# Fitting a nanobody to a helical face of a bacterial regulator

A helical surface poses an awkward chemical problem: most of its backbone already hydrogen-bonds to itself, so a binder must work with a few free backbone groups and a mixture of greasy, polar and charged side chains. Here that surface belongs to a helix-turn-helix transcriptional regulator from Escherichia coli. All structures and binding effects below are predicted, not measured.

Target sequence: ASPMSESLLKRKLREEKTSFSQILLDIRMHNARQLVFSKLSVNQISIRCGYASTAYFISVFRQYYGITPCQMFINQTMSVENRPSAQRSMQVSV

Starting nanobody: QVQLVESGGGLVQAGGSLRLSCAASGFTGSIGVMGWYRQAPGKQRELVAAINGGGSTTYGDSVKGRFTISRGNAKNTVYLQMNSLSVEDTAVYYCARLGLLDDSGRPLGPPGYWGQGTQVTVSS

This is the structural model for those sequences.
């Protein structure tokens, strides 16, 4: 087999790592979105999705979806008519 | 499977404008952070612009004030409005899907997905 240059090998390894990271990001964000409508707090959701920092998780979620987990929960509850604000008490403290 | 399809490239006179479009499909959730890169002959690919899910944007220094990245209202479409074009903007332009941006709005790593590219040629 033809030897691969160190430069080409380094590029291919970075590309594979990036593709895996984006697949992992997609899986984590899909799971996070589903859990937004559970009774879990944002801290609990972040841990379940593999994040050590809730603040970082919220930042990633916002970059991905454009809104925070709390905002996503609020948007869902407002589209479900007549859900009182008091019953909507969010687990999110950020 | 993820697909990114660029359109809108072509030949344009210096000082002119072009609008590139990128249609993204095959994503399970959000298209997330998207960007435009370009590669001029003999040069490496460079970031032109990026936009996150919330609409925050960042630009390469050579295009600030002249180019605008935006997301389509309904969707999985990203645009690059290119104004005040010069010969130095001649390149193949690639739509790309980025993973995450740092606090300064710069990509944390190279894109995970690329389009096929669309040629932009600026004549003097």
């Amino acid at each position: 087999a033809s030897p691969m240059s160190e430069s080409l090998l380094k590029r291919k390894l970075r590309e594979e790592k990036t593709s895996f990271s984006q697949i992992l990001l997609d899986i984590r964000m899909h799971n996070a979105r589903q859990l937004v409508f559970s009774k879990l707090s944002v801290n609990q959701i972040s841990i379940r999705c593999g994040y050590a920092s809730t603040a970082y998780f919220i930042s990633v979620f916002r970059q991905y979806y454009g809104i925070t987990p709390c905002q996503m929960f609020i948007n869902q509850t407002m589209s479900v008519e007549n859900r009182p604000s008091a019953q909507r008490s969010m687990q999110v403290s950020v | 499977q993820v697909q990114l399809v660029e359109s809108g490239g072509g030949l344009v006179q210096a000082g002119g404008s072009l609008r590139l479009s990128c249609a993204a499909s095959g994503f399970t959730g959000s298209i997330g952070v998207m960007g435009w890169y370009r590669q001029a002959p003999g040069k490496q690919r460079e970031l032109v612009a990026a936009i996150n899910g919330g609409g925050s944007t960042t630009y390469g220094d050579s295009v600030k004030g002249r180019f605008t990245i935006s997301r389509g209202n309904a969707k999985n479409t990203v645009y690059l409005q290119m104004n005040s074009l010069s010969v130095e903007d001649t390149a193949v332009y690639y739509c790309a899907r980025l993973g995450l941006l740092d606090d300064s709005g710069r990509p944390l790593g190279p894109p995970g997905y690329w389009g096929q590219g669309t040629q932009v040629t600026v004549s003097s």

Numbering is sequential along each chain and follows no antibody scheme. The starting nanobody, with binding loops CDR1, CDR2 and CDR3, is the first running best.

1. G53Y+G99T+G112S replaces three binder glycines. Gly53 in CDR2 makes a backbone-to-backbone hydrogen bond with target Gln63, while Gly99 and Gly112 in CDR3 graze the helix around target Gln22. The mutant is predicted to be the weaker binder. It has no reliable pose, so contacts cannot explain why.

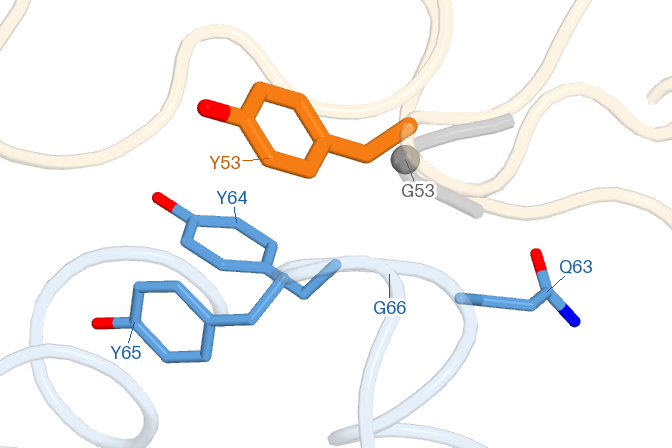
G53Y beside target Gln63, Tyr64 and Tyr65, with the old side chain gray, the new one orange and target residues blue. Here and below, any dashes link polar atoms that lie close in one sampled model; the description keeps to bonds found in a majority of the models.

2. G53N+G112Y again alters Gly53, the partner of target Gln63, and Gly112, which skims target Thr18, Ser19 and Gln22. Predicted binding worsens sharply. No trustworthy pose emerges; one or both sites may need glycine's small size or flexibility.

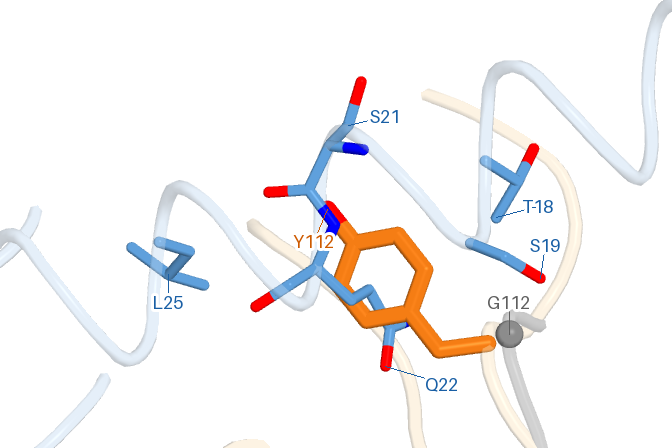
G112Y, laid onto the earlier design's pose, near target Thr18, Ser19 and Gln22.

3. G99P stiffens CDR3 where it brushes target Gln22 and Leu25. In the model, this binder performs about like the running best, which stays. Pro99 only grazes Gln22. Binder Pro110 and Trp114 gain hydrogen bonds to target Thr18 and Glu15, perhaps offset by binder Arg45 approaching the like-charged target Arg11.

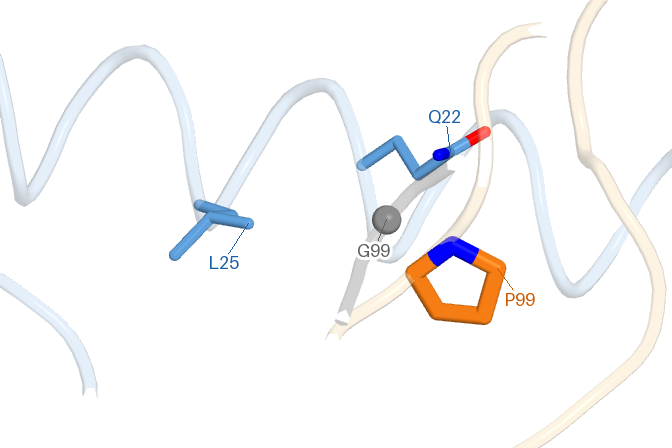
G99P beside target Gln22 and Leu25.

4. S30I+G32F+G112S combines two CDR1 changes with one near target Ser19. Binder Ser30 hydrogen-bonds to the backbone of target Tyr64 and rests against Tyr64 and Tyr65; binder Gly32 skims target Gln63 and Tyr64. The computed verdict is a large loss. There is no dependable pose, though isoleucine cannot replace serine's side-chain hydrogen bond.

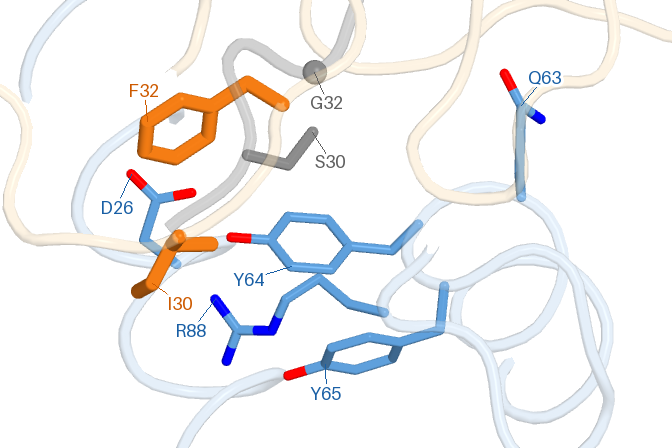
S30I+G32F with target Asp26, Gln63, Tyr64 and Tyr65.

5. T28I+N52T alters CDR1's Thr28, which has no steady target contact, and CDR2's Asn52, which grazes target Gln63. Predicted binding comes out stronger, and this becomes the running best. Ile28 lies against target Asp26, Thr52 still grazes Gln63, and binder Ser30 adds a backbone hydrogen bond to target Tyr64. Isoleucine's larger surface plausibly helps, but neither change is tested alone.

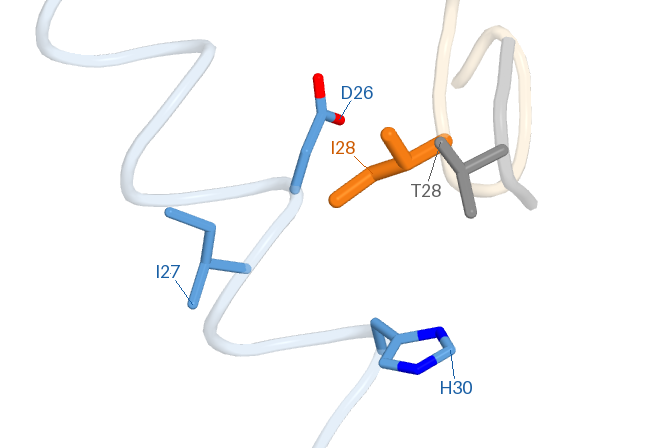
T28I beside target Asp26, Ile27 and His30.

6. G29A+G32R+L100F enlarges two CDR1 glycines bordering target Tyr64 and a CDR3 leucine nestled against target Leu25, Val60 and Gln63. This mutant is expected to be much the weaker binder. It cannot be placed with confidence; crowding at any of the three sites is possible.

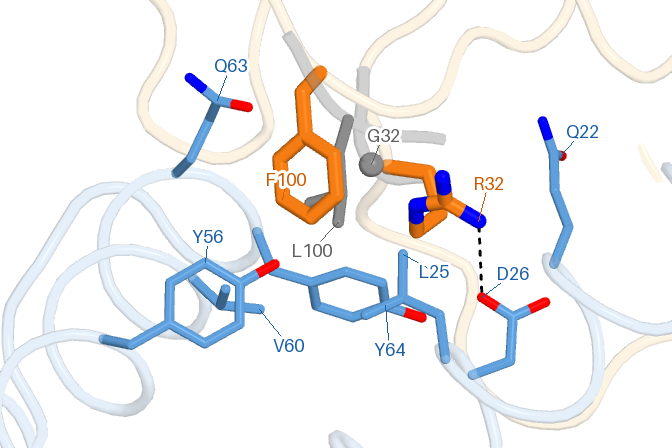
L100F+G32R among target Leu25, Val60, Gln63 and Tyr64.

7. G99P returns, now on the T28I+N52T background, where Gly99 still brushes target Gln22 and Leu25. Modelled binding worsens. Pro99 merely grazes Gln22, and binder Tyr113 loses its packing against target Ser19. Proline's effect seems to depend on the surrounding sequence.

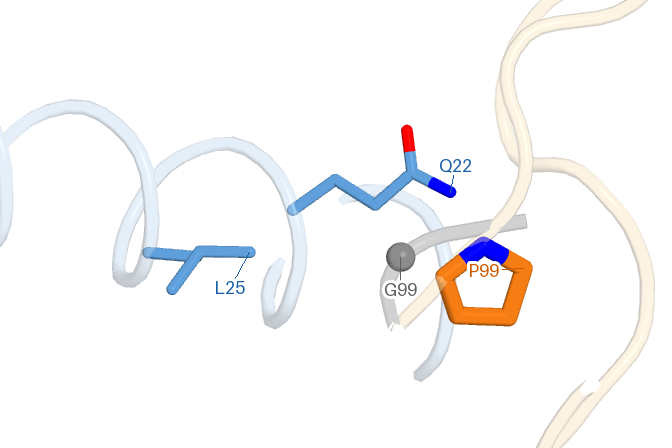
G99P near target Gln22 and Leu25.

8. T58N+G99P pairs that change near target Gln22 with one at CDR2's Thr58, which has no steady target contact. This binder underperforms the running best in the prediction. Asn58 finds no partner and Pro99 again grazes Gln22, so the proline alone may account for the loss.

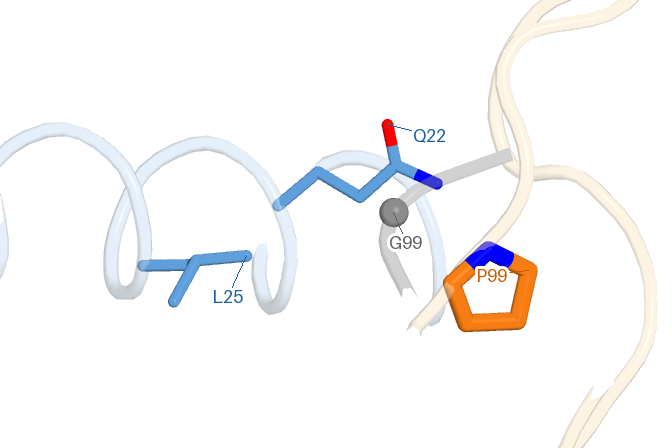
G99P with target Gln22 and Leu25.

9. G53F puts an aromatic ring on the CDR2 residue whose backbone bonds to target Gln63. The predicted result is a large loss. Phe53 leans on target Tyr65 instead, and binder Ser30 loses its backbone bond to target Tyr64 and its packing on both tyrosines. The ring probably shifts the nanobody, at a cost that new hydrogen bonds from binder Arg97 and Leu98 do not repay.

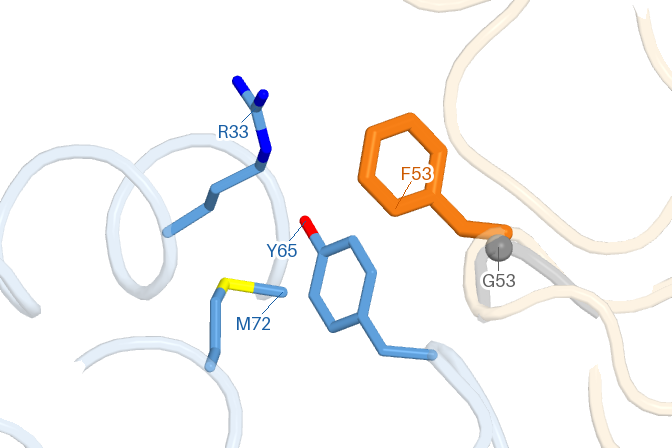
G53F near target Arg33, Tyr65 and Met72, with the old binder laid onto the new pose.

10. S30N+L101T changes Ser30, which holds target Tyr64 and Tyr65, and CDR3's Leu101, whose backbone bonds to target Gln63. Computed binding comes out far weaker than for the running best. Without a credible pose, neither change can be singled out.

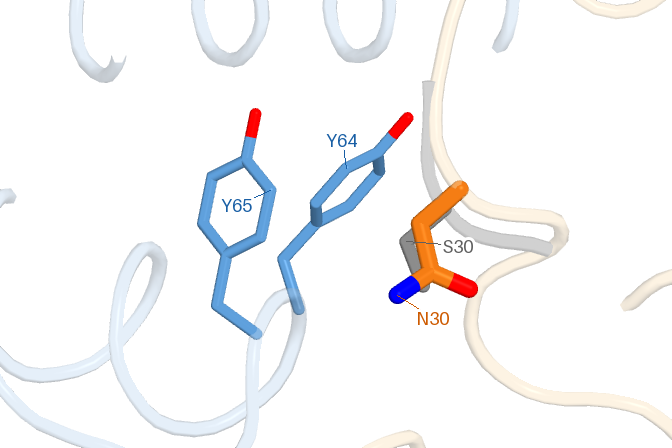
S30N beside target Tyr64 and Tyr65.

11. S30I, on its own, removes the hydroxyl that bonds to the backbone of target Tyr64. The mutant is modelled as the weaker binder. Ile30 makes no lasting contact, although binder Ile31 now meets target Tyr65 and binder Arg97 bonds to Tyr64. This suggests that greasy contact is a poor substitute for a polar group at that backbone.

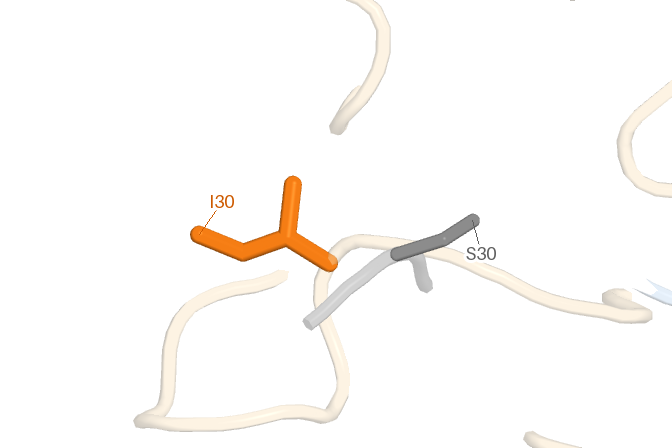
S30I, with the old binder laid onto the new pose and no target residue near enough to draw.

12. G29T adds a branched side chain where CDR1 lightly touches target Tyr64. Predicted binding worsens. Thr29 hydrogen-bonds to target Arg33 and CDR3 gains bonds too, but binder Ser30 loses its backbone bond and packing with Tyr64, and binder Tyr113 slips off target Ser19. The new bonds apparently matter less than the fit they disturb.

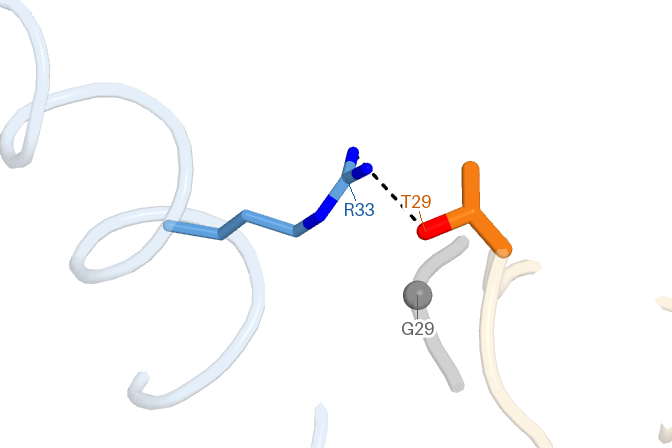
G29T near target Arg33, with the old binder laid onto the new pose.

13. R97N+G112Y alters both ends of CDR3. Binder Arg97 forms a salt bridge with target Asp26 and both bonds to and lies against target Gln22; Gly112 skims the same helix. In the model, this binder falls far short of the running best. No pose is convincing, leaving lost charge and added bulk as possible causes.

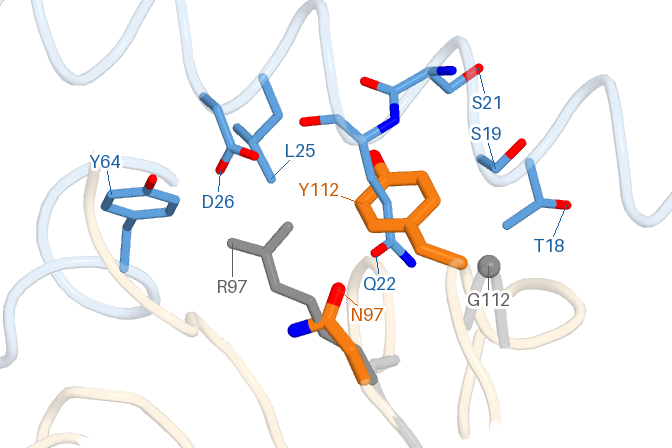
G112Y+R97N, laid onto the earlier design's pose, near target Ser19, Gln22 and Asp26.

14. G54Q+L98Y enlarges CDR2's Gly54, which borders target Arg62, Gln63 and Gly66, and CDR3's Leu98, which grazes target Gln22. The computed call is a large loss. The pose is uncertain, but a light contact need not mean there is room to fill.

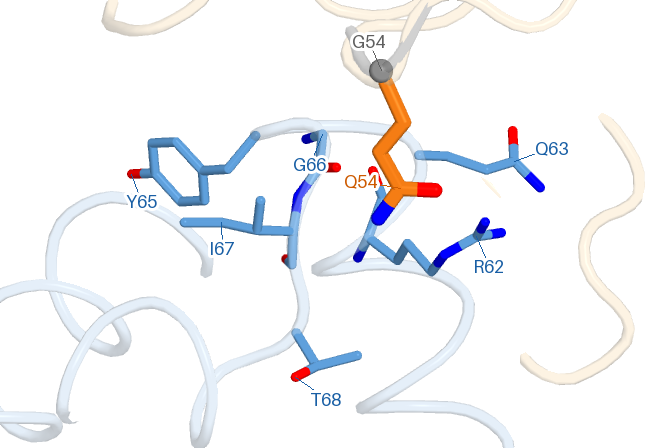
G54Q, laid onto the earlier design's pose, near target Arg62, Gln63 and Gly66.

15. G54H+G112T replaces the binder glycines that skim target Gln63 and Ser19, respectively. Predicted binding comes out much weaker. No reliable pose results, perhaps because side chains here keep the loops from approaching closely.

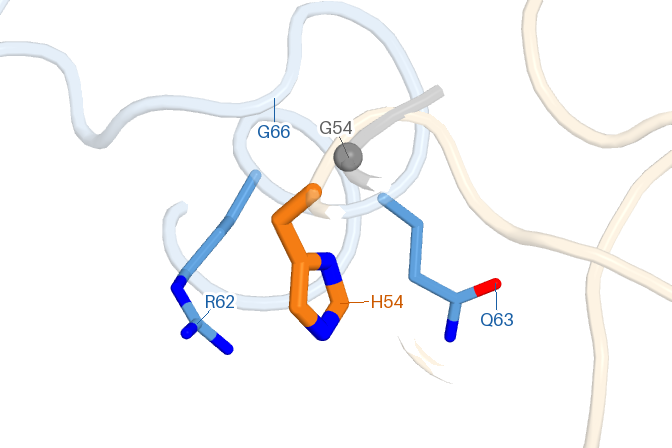
G54H beside target Arg62, Gln63 and Gly66.

16. L98G+G99I+P110K reworks CDR3, where Leu98 and Gly99 brush target Gln22 and Pro110 brushes target Thr18. The mutant is predicted to bind far more weakly. Its placement is unresolved; moving a glycine and removing a proline may reshape the loop.

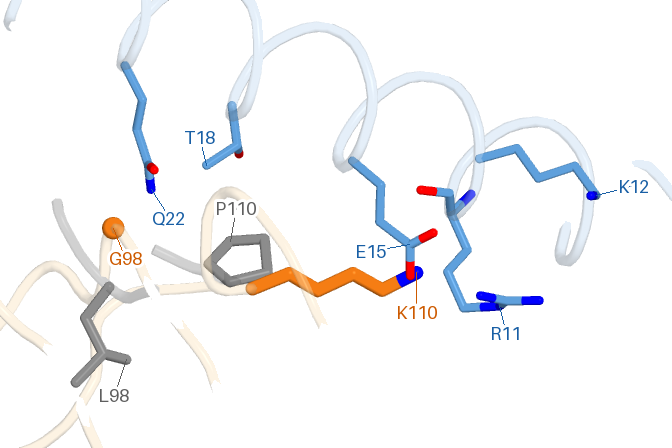
P110K+L98G, laid onto the earlier design's pose, near target Arg11, Glu15, Thr18 and Gln22.

17. I31N makes polar a CDR1 residue with no steady target contact. Modelled binding improves, and the change joins the running best. Asn31 hydrogen-bonds to the backbone of target Tyr64 and rests against Tyr64 and Tyr65, taking over from binder Ser30. Binder Gly54 and Gly112 gain backbone bonds to target Gln63 and Ser19. The amide may satisfy Tyr64 from a position that seats the other loops better.

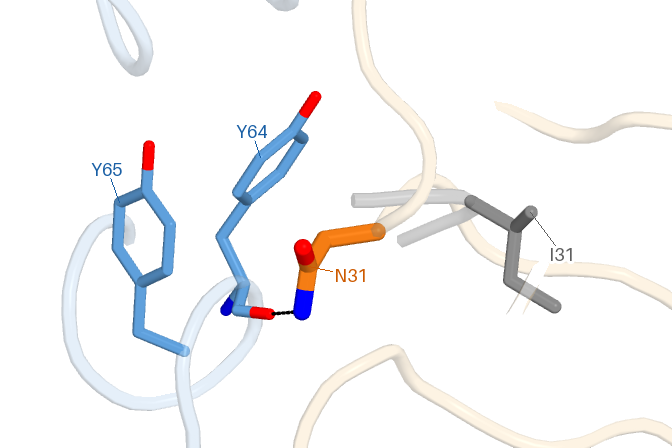
I31N beside target Tyr64 and Tyr65.

18. S30G+G99P+D103S changes Ser30 and CDR3's Asp103, neither now in steady contact, along with Gly99, which grazes target Gln22, Leu25 and Gln63. This binder is predicted to outperform the running best, and replaces it. Gly30 and Ser103 have no steady partners, while Pro99 settles against target Thr18 and binder Arg97 adds packing and a hydrogen bond with target Gln22. Proline may suit the loop in this setting, but the credit cannot be divided among the three changes.

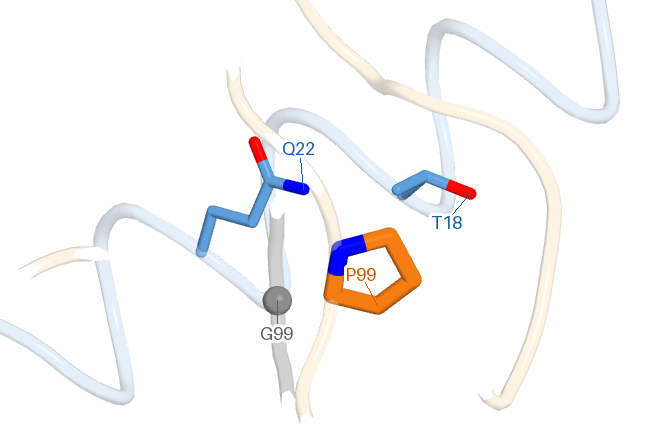
G99P beside target Thr18 and Gln22.

The best design overall carries T28I+S30G+I31N+N52T+G99P+D103S. It is predicted to bind far better than the start, with moderate confidence in the modelled interface.

Final sequence: QVQLVESGGGLVQAGGSLRLSCAASGFIGGNGVMGWYRQAPGKQRELVAAITGGGSTTYGDSVKGRFTISRGNAKNTVYLQMNSLSVEDTAVYYCARLPLLDSSGRPLGPPGYWGQGTQVTVSS

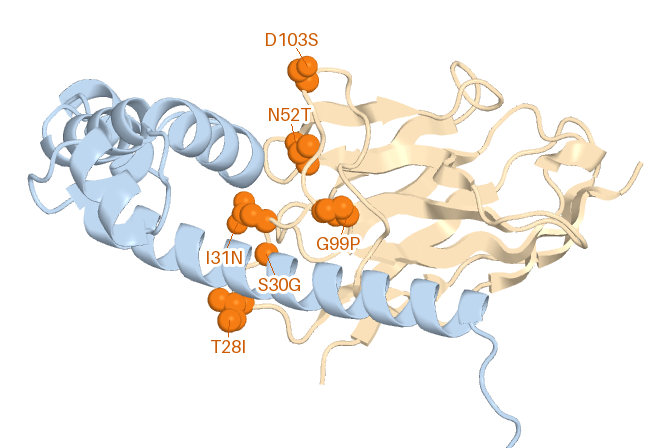
The final complex, with the target pale blue, the binder pale orange and side chains that differ from the start as orange spheres.

The predictions favor a small polar CDR1 side chain that bonds to the backbone of target Tyr64 while lying against Tyr64 and Tyr65, a role filled by binder Asn31. They also favor aliphatic packing: binder Ile28 against target Asp26 and Ile27, and binder Leu100 against target Leu25, Val60 and Gln63, with the compact binder Thr52 also meeting Gln63. Binder Arg97 supplies a positive charge for target Asp26. Among the binder's aromatics, Tyr113 covers target Ser19 and Gln22, and framework Trp114 bonds to target Glu15.

Much of the remaining interface depends on loop shape. The backbones of binder Gly54 and Leu101 bond to target Gln63, and those of binder Arg97, Leu98, Pro110 and Gly112 bond along the target helix from Thr18 to Gln22. The predictions disfavor phenylalanine at binder position 53, threonine at 29, and isoleucine at 30 while serine there holds the tyrosines. Every mutant replacing binder Gly32, Gly54 or Gly112 also fares worse, though always alongside other changes, so keeping those glycines is the cautious choice. Proline at binder position 99 has to be judged afresh in each background.